Antibody Fv variants against the citrate lyase acyl carrier protein

The target was the bacterial citrate lyase acyl carrier protein: MSDILKTAQAGTLESADIMITVSAAELGSGIRIELVSPTMKQYGAQIRQTIGKVLTANGIADAVVHANDKGALDYTIEARTQTAIDRALGRGGN

The starting design was an antibody Fv: VH: EVQLVQSGAEVKKPGSSVKVSCKASGYTFRDYGISWVRQAPGQGLEWMGEIAIAYGKAYYAQKFQGRVTITADESTSTAYMELSSLRSEDTAVYYCARTDLILLVFDYWGQGTLVTVSS VL: NFMLTQPHSVSESPGKTVTISCTRSSGDISRKFVQWYQQRPGSAPTTVIYRNSVRFSGVPDRFSGSIDSSSNSASLTISGLKTEDEADYYCQSWELSGNSYVFGGGTKLTVL

Predicted structure:
Amino acid sequence: MSDILKTAQAGTLESADIMITVSAAELGSGIRIELVSPTMKQYGAQIRQTIGKVLTANGIADAVVHANDKGALDYTIEARTQTAIDRALGRGGN
Amino acid sequence: EVQLVQSGAEVKKPGSSVKVSCKASGYTFRDYGISWVRQAPGQGLEWMGEIAIAYGKAYYAQKFQGRVTITADESTSTAYMELSSLRSEDTAVYYCARTDLILLVFDYWGQGTLVTVSS
Amino acid sequence: NFMLTQPHSVSESPGKTVTISCTRSSGDISRKFVQWYQQRPGSAPTTVIYRNSVRFSGVPDRFSGSIDSSSNSASLTISGLKTEDEADYYCQSWELSGNSYVFGGGTKLTVL
């Protein structure tokens, strides 16, 4: 199991990007994703699932994620989430 | 209660196709995925692919890319797996399983469908 | 890319404790999740453990899961063995690069 050491962020608020902020959460609370997106109605579930999948793939059981989407594609969402996780765990890619 | 009920056993000839159904009940169908996992006689479990229902997107294991098609019908809460160009080594039990797309776990399984490929 | 290696079989007497190992070939297992599934003969798999150590609903507390970073392995431990525990057990983890689910080869548990 991995523990989040600090709140960390990746991405930008530019068009076609997403800003991902990952914070620690209470043990046993699960993953909570607070999403703001211009495509919320059409792609909100997809964006949440992509973020959650990357967190789970990295062994994170409990976290709060704030995501501010500006129309990012899935590969961008995956990359920004991974970078934010790495930073939050104190791994390379600070 | 969550249930996944699959279509019955099939006997197929080499070169043909098979389409197995998986009817879901007891939960909100579009909130999850459906994965397909097969097991050849005396062998282990092998993931074939999944569909994320709400997204309408299927993902396939590289081994099956081009031969497998996974679809879903939200109006009937039913997922389908179609495997084409069947060979004798495709003889297996085919399971559907509900995928929690955030936890990446198969939490409920169908009863399995035996597909026998023989001439 | 990684593989999950399990022993082909293990056996133990009723009432005793058995541990089934699942060794990850590459990448740090402490940064991943491992699931465990039980498959009784002639039956579909059922989910036993997810997130390394969380029991799925209805699973007796004599089933437990753990990880060991030094051996890069996960373990399923079954205490107070019952004859009904005789089954095949599969570990599983998710591969990010392949966007796929990776199963171990399975372990046959015999209770005798």
């Amino acid at each position: 199991m991995s523990d989040i050491l600090k709140t960390a962020q990746a991405g930008t608020l530019e068009s076609a990007d997403i800003m991902i902020t990952v914070s620690a959460a209470e043990l046993g609370s699960g993953i909570r994703i607070e999403l703001v997106s211009p495509t919320m109605k059409q792609y909100g579930a997809q964006i949440r699932q992509t973020i959650g999948k990357v967190l789970t793939a990295n062994g994170i059981a409990d976290a709060v994620v704030h995501a501010n989407d500006k129309g990012a594609l899935d590969y961008t969402i995956e990359a920004r989430t991974q970078t934010a996780i790495d930073r939050a765990l104190g791994r390379g890619g600070n | 209660e969550v249930q996944l009920v699959q279509s019955g056993a099939e006997v197929k000839k080499p070169g043909s196709s098979v389409k197995v159904s998986c009817k879901a009940s007891g939960y909100t169908f579009r909130d999850y995925g459906i994965s397909w996992v097969r097991q050849a006689p005396g062998q282990g479990l092998e993931w074939m692919g999944e569909i994320a229902i709400a997204y309408g997107k299927a993902y396939y294991a590289q081994k099956f890319q081009g031969r497998v098609t996974i679809t879903a019908d939200e109006s009937t809460s039913t997922a389908y797996m179609e495997l084409s160009s069947l060979r004798s080594e495709d003889t297996a039990v085919y399971y559907c399983a509900r995928t929690d797309l955030i936890l990446l776990v198969f939490d409920y399984w169908g009863q399995g469908t035996l597909v026998t490929v023989s001439s | 890319n990684f593989m999950l290696t399990q022993p082909h079989s293990v056996s133990e007497s009723p009432g005793k404790t058995v541990t089934i190992s699942c060794t990850r070939s590459s990448g740090d297992i402490s940064r991943k999740f491992v699931q465990w599934y039980q498959q009784r003969p002639g039956s579909a798999p059922t989910t036993v453990i997810y997130r390394n150590s969380v029991r799925f609903s209805g699973v007796p507390d004599r089933f437990s899961g753990s990880i060991d970073s030094s051996s890069n392995s996960a373990s399923l431990t079954i205490s107070g063995l019952k004859t009904e525990d005789e089954a095949d057990y599969y570990c599983q983890s998710w591969e990010l690069s392949g966007n796929s689910y990776v199963f171990g080869g399975g372990t046959k548990l015999t209770v005798l």

Binder residues carry a VH or VL label, and residues without one belong to the target. Numbering is sequential along each chain, with no antibody scheme applied. Every structure and binding effect described here was computed, and none was measured.

The site centred on a target helix bearing Q46, Q49, G52, K53, T56 and A57, and continued into a loop formed by G59, I60 and A61. In the starting model, VH Y55 of CDR-H2 lay against Q46, while VH L101, VH I102 and VH L104 of CDR-H3 followed the helix. VL covered the far end of the helix and the loop. Each mutant was made from, and compared with, the best design up to that point, called the working design.

1. With VL F33L, the binder was predicted to bind the target far less avidly. In CDR-L1, VL F33 had rested against T56, G59, I60 and A61, where the helix gives way to the loop. A flat ring suits such a surface, because glycine and alanine leave the backbone exposed. The leucine mutant could not be placed on the target with confidence, which suggested that hydrophobicity alone was not enough. The starting design remained the working design.

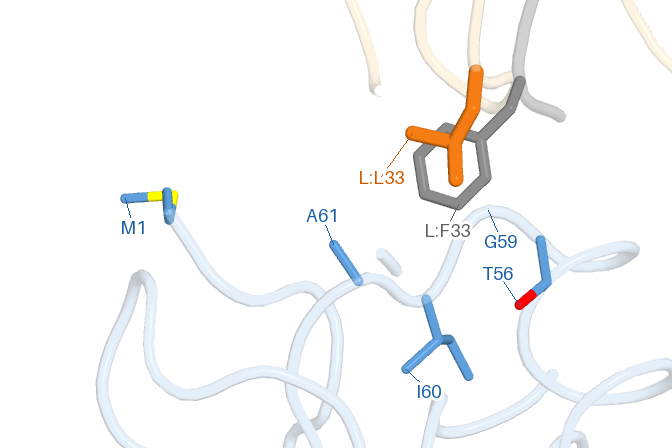
VL F33L is shown with the old side chain in gray, the new one in orange, and target residues M1, T56, G59, I60 and A61 in blue. Only one of the repeated predictions is pictured each time, with dashes for its possible hydrogen bonds; a bond that most other predictions lack is treated as absent in the text.

2. VH D31N/L101K, when placed in the working design, shifted predicted binding very unfavorably. VH D31 in CDR-H1 had only grazed Q49, whereas VH L101 had packed against it. No reliable complex emerged for the mutant. Removing an acid and adding a lysine made the binder more positive near K53, a possible source of repulsion, but neither mutation was tested alone. Both were dropped.

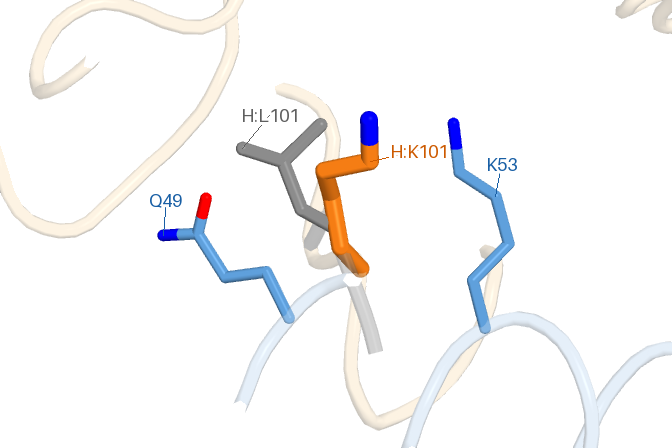
VH L101K is shown beside Q49 and K53, with the mutant laid onto the earlier design's pose.

3. Mutant VL F33S had a far lower predicted affinity than the working design. Serine is small and polar, and probably could not replace the broad surface that the ring had offered to T56 and the loop from G59 to A61. Its binding position was too uncertain for new contacts to be read, and phenylalanine stayed.

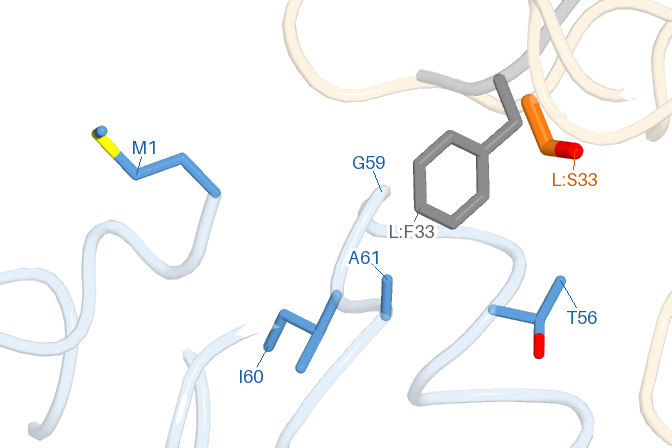
VL F33S is shown with M1, T56, G59, I60 and A61.

4. With VL K32N, the binder was expected to hold the target much more weakly. VL K32 in CDR-L1 had donated a hydrogen bond to the backbone of A57. Carbonyls at the C-terminal end of a helix often lack partners and welcome a positive group. Asparagine can also donate hydrogen bonds, but it is shorter and neutral, so either reach or charge may have been missing. The model found no dependable arrangement, and the mutation was set aside.

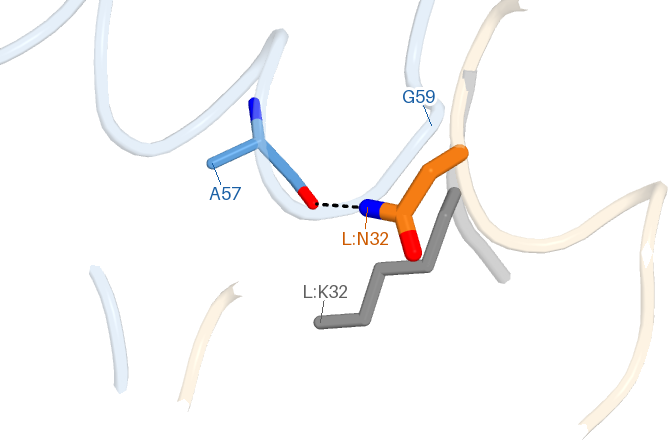
VL K32N is shown near A57 and G59.

5. Placing VL F33W in the working design caused a large unfavorable shift in computed binding. Tryptophan preserved the aromatic character of the side chain that had covered T56, G59, I60 and A61, yet the mutant had no well-defined position on the target. Taken with leucine and serine, this pointed to a requirement for shape, with the indole perhaps too bulky. The working design was unchanged.

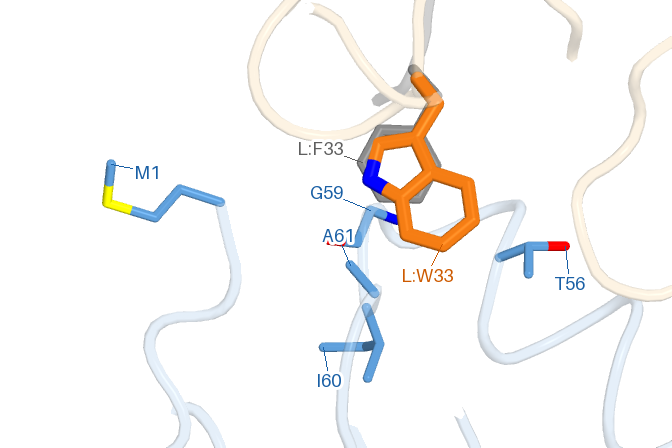
VL F33W is shown alongside M1, T56, G59, I60 and A61.

6. For mutant VH I102D, predicted affinity was far below that of the working design. VH I102 had lain over G52 and hydrogen-bonded through its backbone to T56. A glycine leaves a hollow on a helix face that a nonpolar side chain can fill, whereas aspartate would have to shed water to sit there. That cost was a plausible explanation, although the mutant complex was too uncertain to confirm it. Isoleucine was retained.

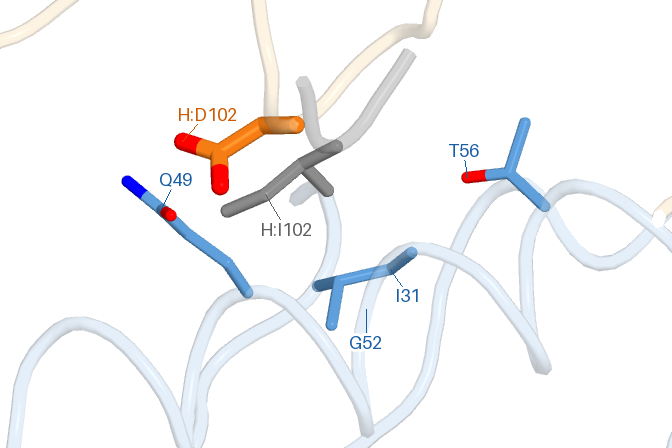
VH I102D is shown with I31, Q49, G52 and T56, with the mutant superimposed on the earlier design's pose.

7. With VH Y55K, the binder was predicted to bind far more avidly. The CDR-H2 tyrosine had simply leaned on Q46. Lysine kept that contact and added a hydrogen bond to T50 and a salt bridge to D74, although it also came near the like charge of K53. The gain could have come from the new polar contacts, from removal of a bulky ring, or from both. VH Y55K entered the working design.

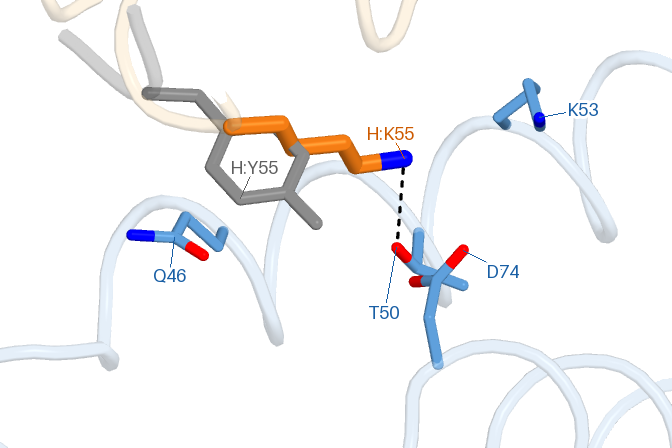
VH Y55K is shown among Q46, T50, K53 and D74.

8. VL F33L, now placed in the working design that carried VH K55, shifted predicted binding unfavorably. This time the complex could be interpreted. Leucine still touched T56, G59 and A61 but no longer reached I60, consistent with the ring filling this surface more completely. Elsewhere, VH K55 was no longer close to K53, but any relief of repulsion did not compensate. The mutation was not kept.

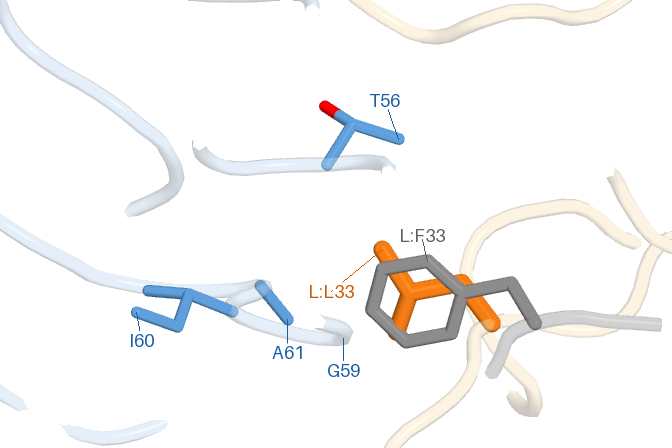
VL F33L is shown against T56, G59, I60 and A61.

9. Mutant VH L101H had a much lower computed affinity than the working design. Leucine and histidine both packed against Q49, so the contacts did not explain the loss. This CDR-H3 position may prefer a nonpolar side chain, which would also fit the double mutant that put lysine there. Leucine stayed.

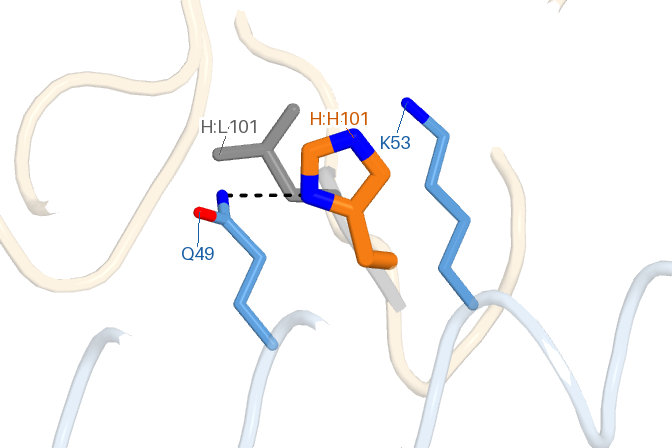
VH L101H is shown next to Q49 and K53.

10. With VH L104T/F106L, the binder was expected to bind more avidly. In CDR-H3, VH L104 had been pressing on K53 and T56, while the smaller threonine only brushed T56. Neither residue at VH position 106 made lasting contact with the target. The new contacts appeared elsewhere: VH E50 formed a salt bridge with K53, VH L101 packed against K53, and VL W94 reached T56. Smaller side chains may have let their neighbours settle onto the helix, but the credit could not be divided between the mutations. Both were carried forward.

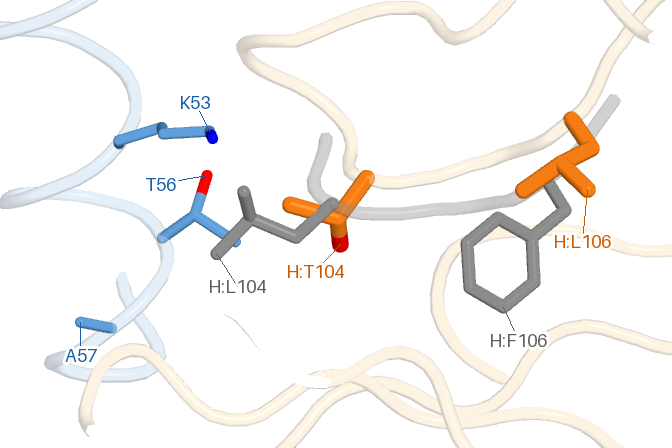
VH L104T/F106L is shown with K53, T56 and A57.

11. VH K55S, when placed in the working design, left predicted binding about where it was. In this background, lysine had contacted Q46 and formed a salt bridge with D74, and serine kept only the Q46 contact. The salt bridge therefore seemed to contribute little overall, as is common when water competes for charged groups. The earlier gain at this position may have owed more to losing tyrosine than to acquiring lysine. The working design kept VH K55.

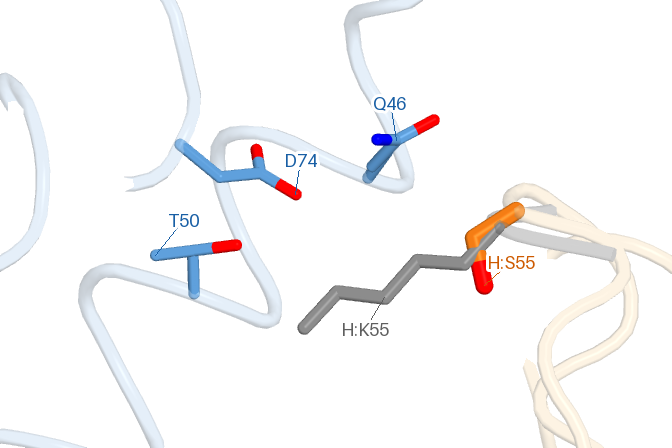
VH K55S is shown near Q46, T50 and D74.

12. Mutant VH D31G/VL K32E fell far below the working design in predicted affinity. VH D31 had by now been making a backbone hydrogen bond to Q49, and VL K32 had been touching A57 only lightly. The mutant gave no trustworthy bound structure. Glycine may have loosened CDR-H1, and glutamate would be poorly suited to the carbonyls at the helix end. The latter idea agreed with VL K32N, but the pairing left the cause open. Neither mutation was kept.

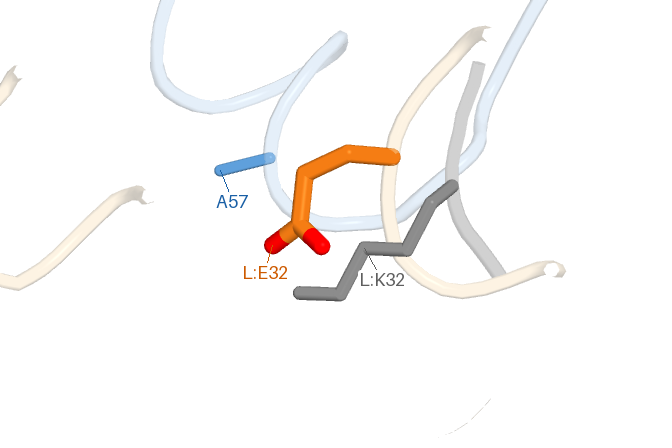
VL K32E is shown beside A57, with the mutant laid onto the earlier design's pose.

13. With VL W94E, the binder was predicted to bind far less avidly. VL W94 in CDR-L3 had covered K53, T56 and A57. A glutamate near K53 might look attractive, but most of a lysine side chain is hydrocarbon, and A57 offers a methyl group. Losing the ring over this patch probably cost more than a charge pair could return. The mutant could not be positioned reliably and was discarded.

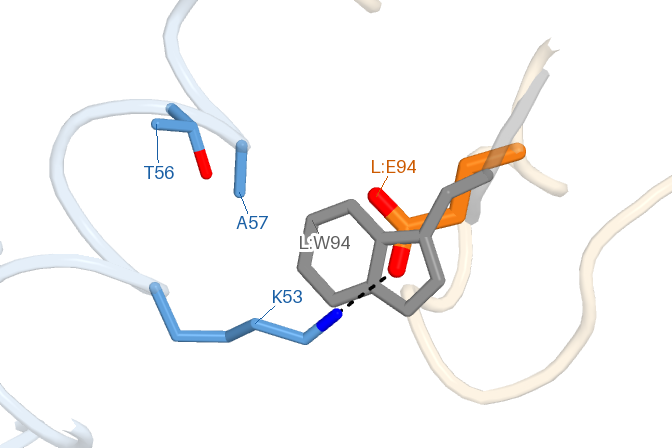
VL W94E is shown with K53, T56 and A57.

14. Placing VH Y32W in the working design left computed binding essentially unchanged. Tyrosine at this CDR-H1 position had made only glancing contact with Q49, and tryptophan did the same. At the rim of the interface, the larger ring apparently found nothing more to cover. Tyrosine was retained.

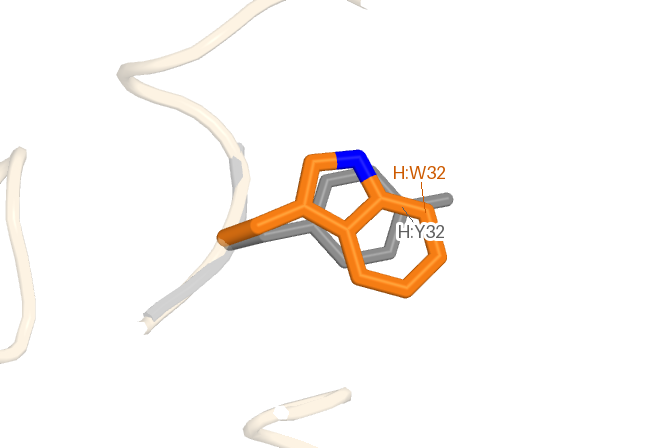
VH Y32W is shown on its own, with no target residue close enough to be drawn.

15. For mutant VH E50R/VL F33Y, predicted affinity was far lower than for the working design. VH E50 in CDR-H2 had paired with K53, and VL F33 had lain across T56 and the adjoining loop. Arginine would turn an attraction into a repulsion, while tyrosine would add a hydroxyl to a closely fitted ring. Either could have been responsible, and there was no convincing complex to inspect. Both mutations were dropped.

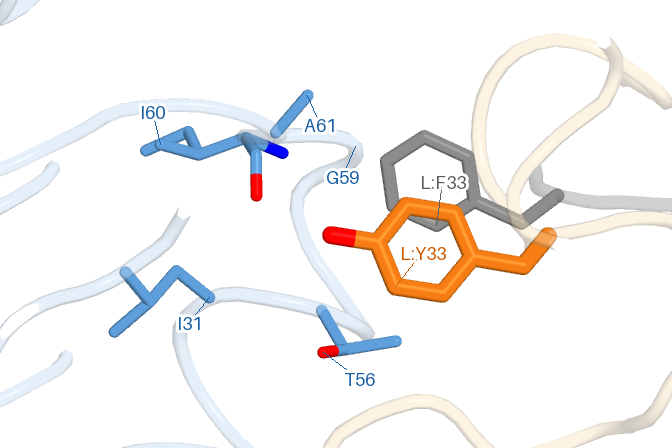
VL F33Y is shown with I31, T56, G59, I60 and A61, with the mutant superimposed on the earlier design's pose.

16. With VH T104I/VL F33H, the binder was expected to bind much less avidly. Histidine touched G59 and A61 and hydrogen-bonded to the G59 backbone, but lacked phenylalanine's contacts with T56 and I60. Isoleucine packed against K53 and T56, much as leucine once had, where threonine had merely skimmed T56. Around K53, VL L96 gained a contact, while VH L101 lost its packing and VL N99 lost a hydrogen bond. Poorer coverage of the loop and crowding near K53 were both plausible causes. The working design stayed as it was.

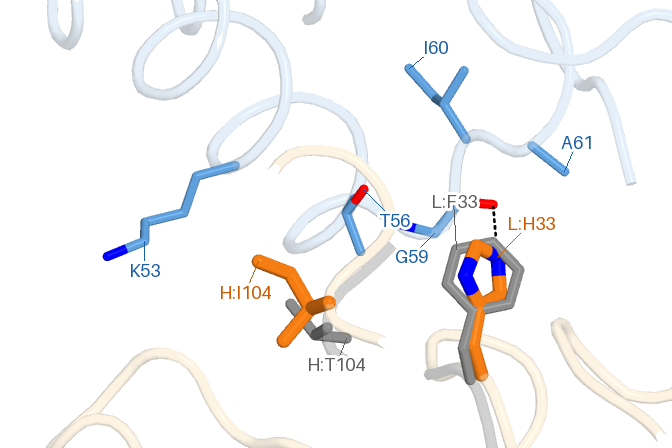
VH T104I/VL F33H is shown among K53, T56, G59, I60 and A61.

17. VL W94F, when placed in the working design, shifted predicted binding favorably. Phenylalanine remained against K53 and A57 but gave up T56. VL L96 gained packing on K53, and VH A54 gained a backbone hydrogen bond to Q46. In exchange, K53 lost its salt bridge with VH E50 and its contact with VH L101, and again lay near VH K55. The smaller ring may have allowed a better overall fit while preserving the nonpolar cover that glutamate could not supply. The mutation was adopted.

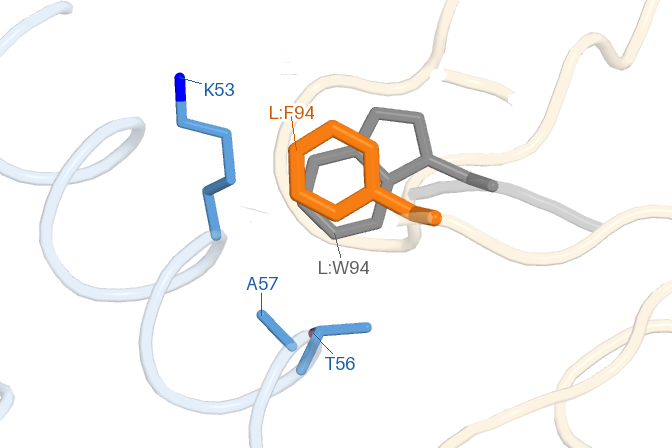
VL W94F is shown beside K53, T56 and A57.

The best design overall combined VH Y55K/L104T/F106L with VL W94F. Its interface was modelled with confidence, and its predicted binding was far better than that of the starting design.

Its sequence was: VH: EVQLVQSGAEVKKPGSSVKVSCKASGYTFRDYGISWVRQAPGQGLEWMGEIAIAKGKAYYAQKFQGRVTITADESTSTAYMELSSLRSEDTAVYYCARTDLILTVLDYWGQGTLVTVSS VL: NFMLTQPHSVSESPGKTVTISCTRSSGDISRKFVQWYQQRPGSAPTTVIYRNSVRFSGVPDRFSGSIDSSSNSASLTISGLKTEDEADYYCQSFELSGNSYVFGGGTKLTVL

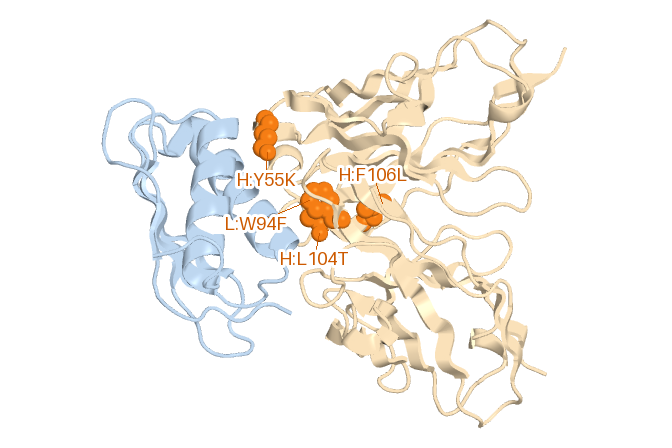
The whole final complex is shown with the target in pale blue, the binder in pale orange, and the side chains that differ from the start as orange spheres.

Taken together, the predictions favored closely fitted nonpolar side chains along the helix and its adjoining loop. The clearest preference was for VL F33 over T56, G59, I60 and A61, where leucine, serine and tryptophan each fared worse. Along the helix, the models favored aliphatic VH L101 and VH I102 against Q49 and G52, and an aromatic ring at VL position 94 against K53 and A57, with phenylalanine ahead of tryptophan. At the helix end, they preferred the long, positive side chain of VL K32 near the A57 backbone.

The predictions also favored less bulk in places. Lysine outperformed tyrosine at VH position 55, serine did about as well as lysine, and VH T104 and VH L106 were preferred as a pair to their larger predecessors. The changes to avoid, by these predictions, were acids at VH position 102 or VL position 94, histidine at VH position 101, loss of VL K32, and replacement of VL F33.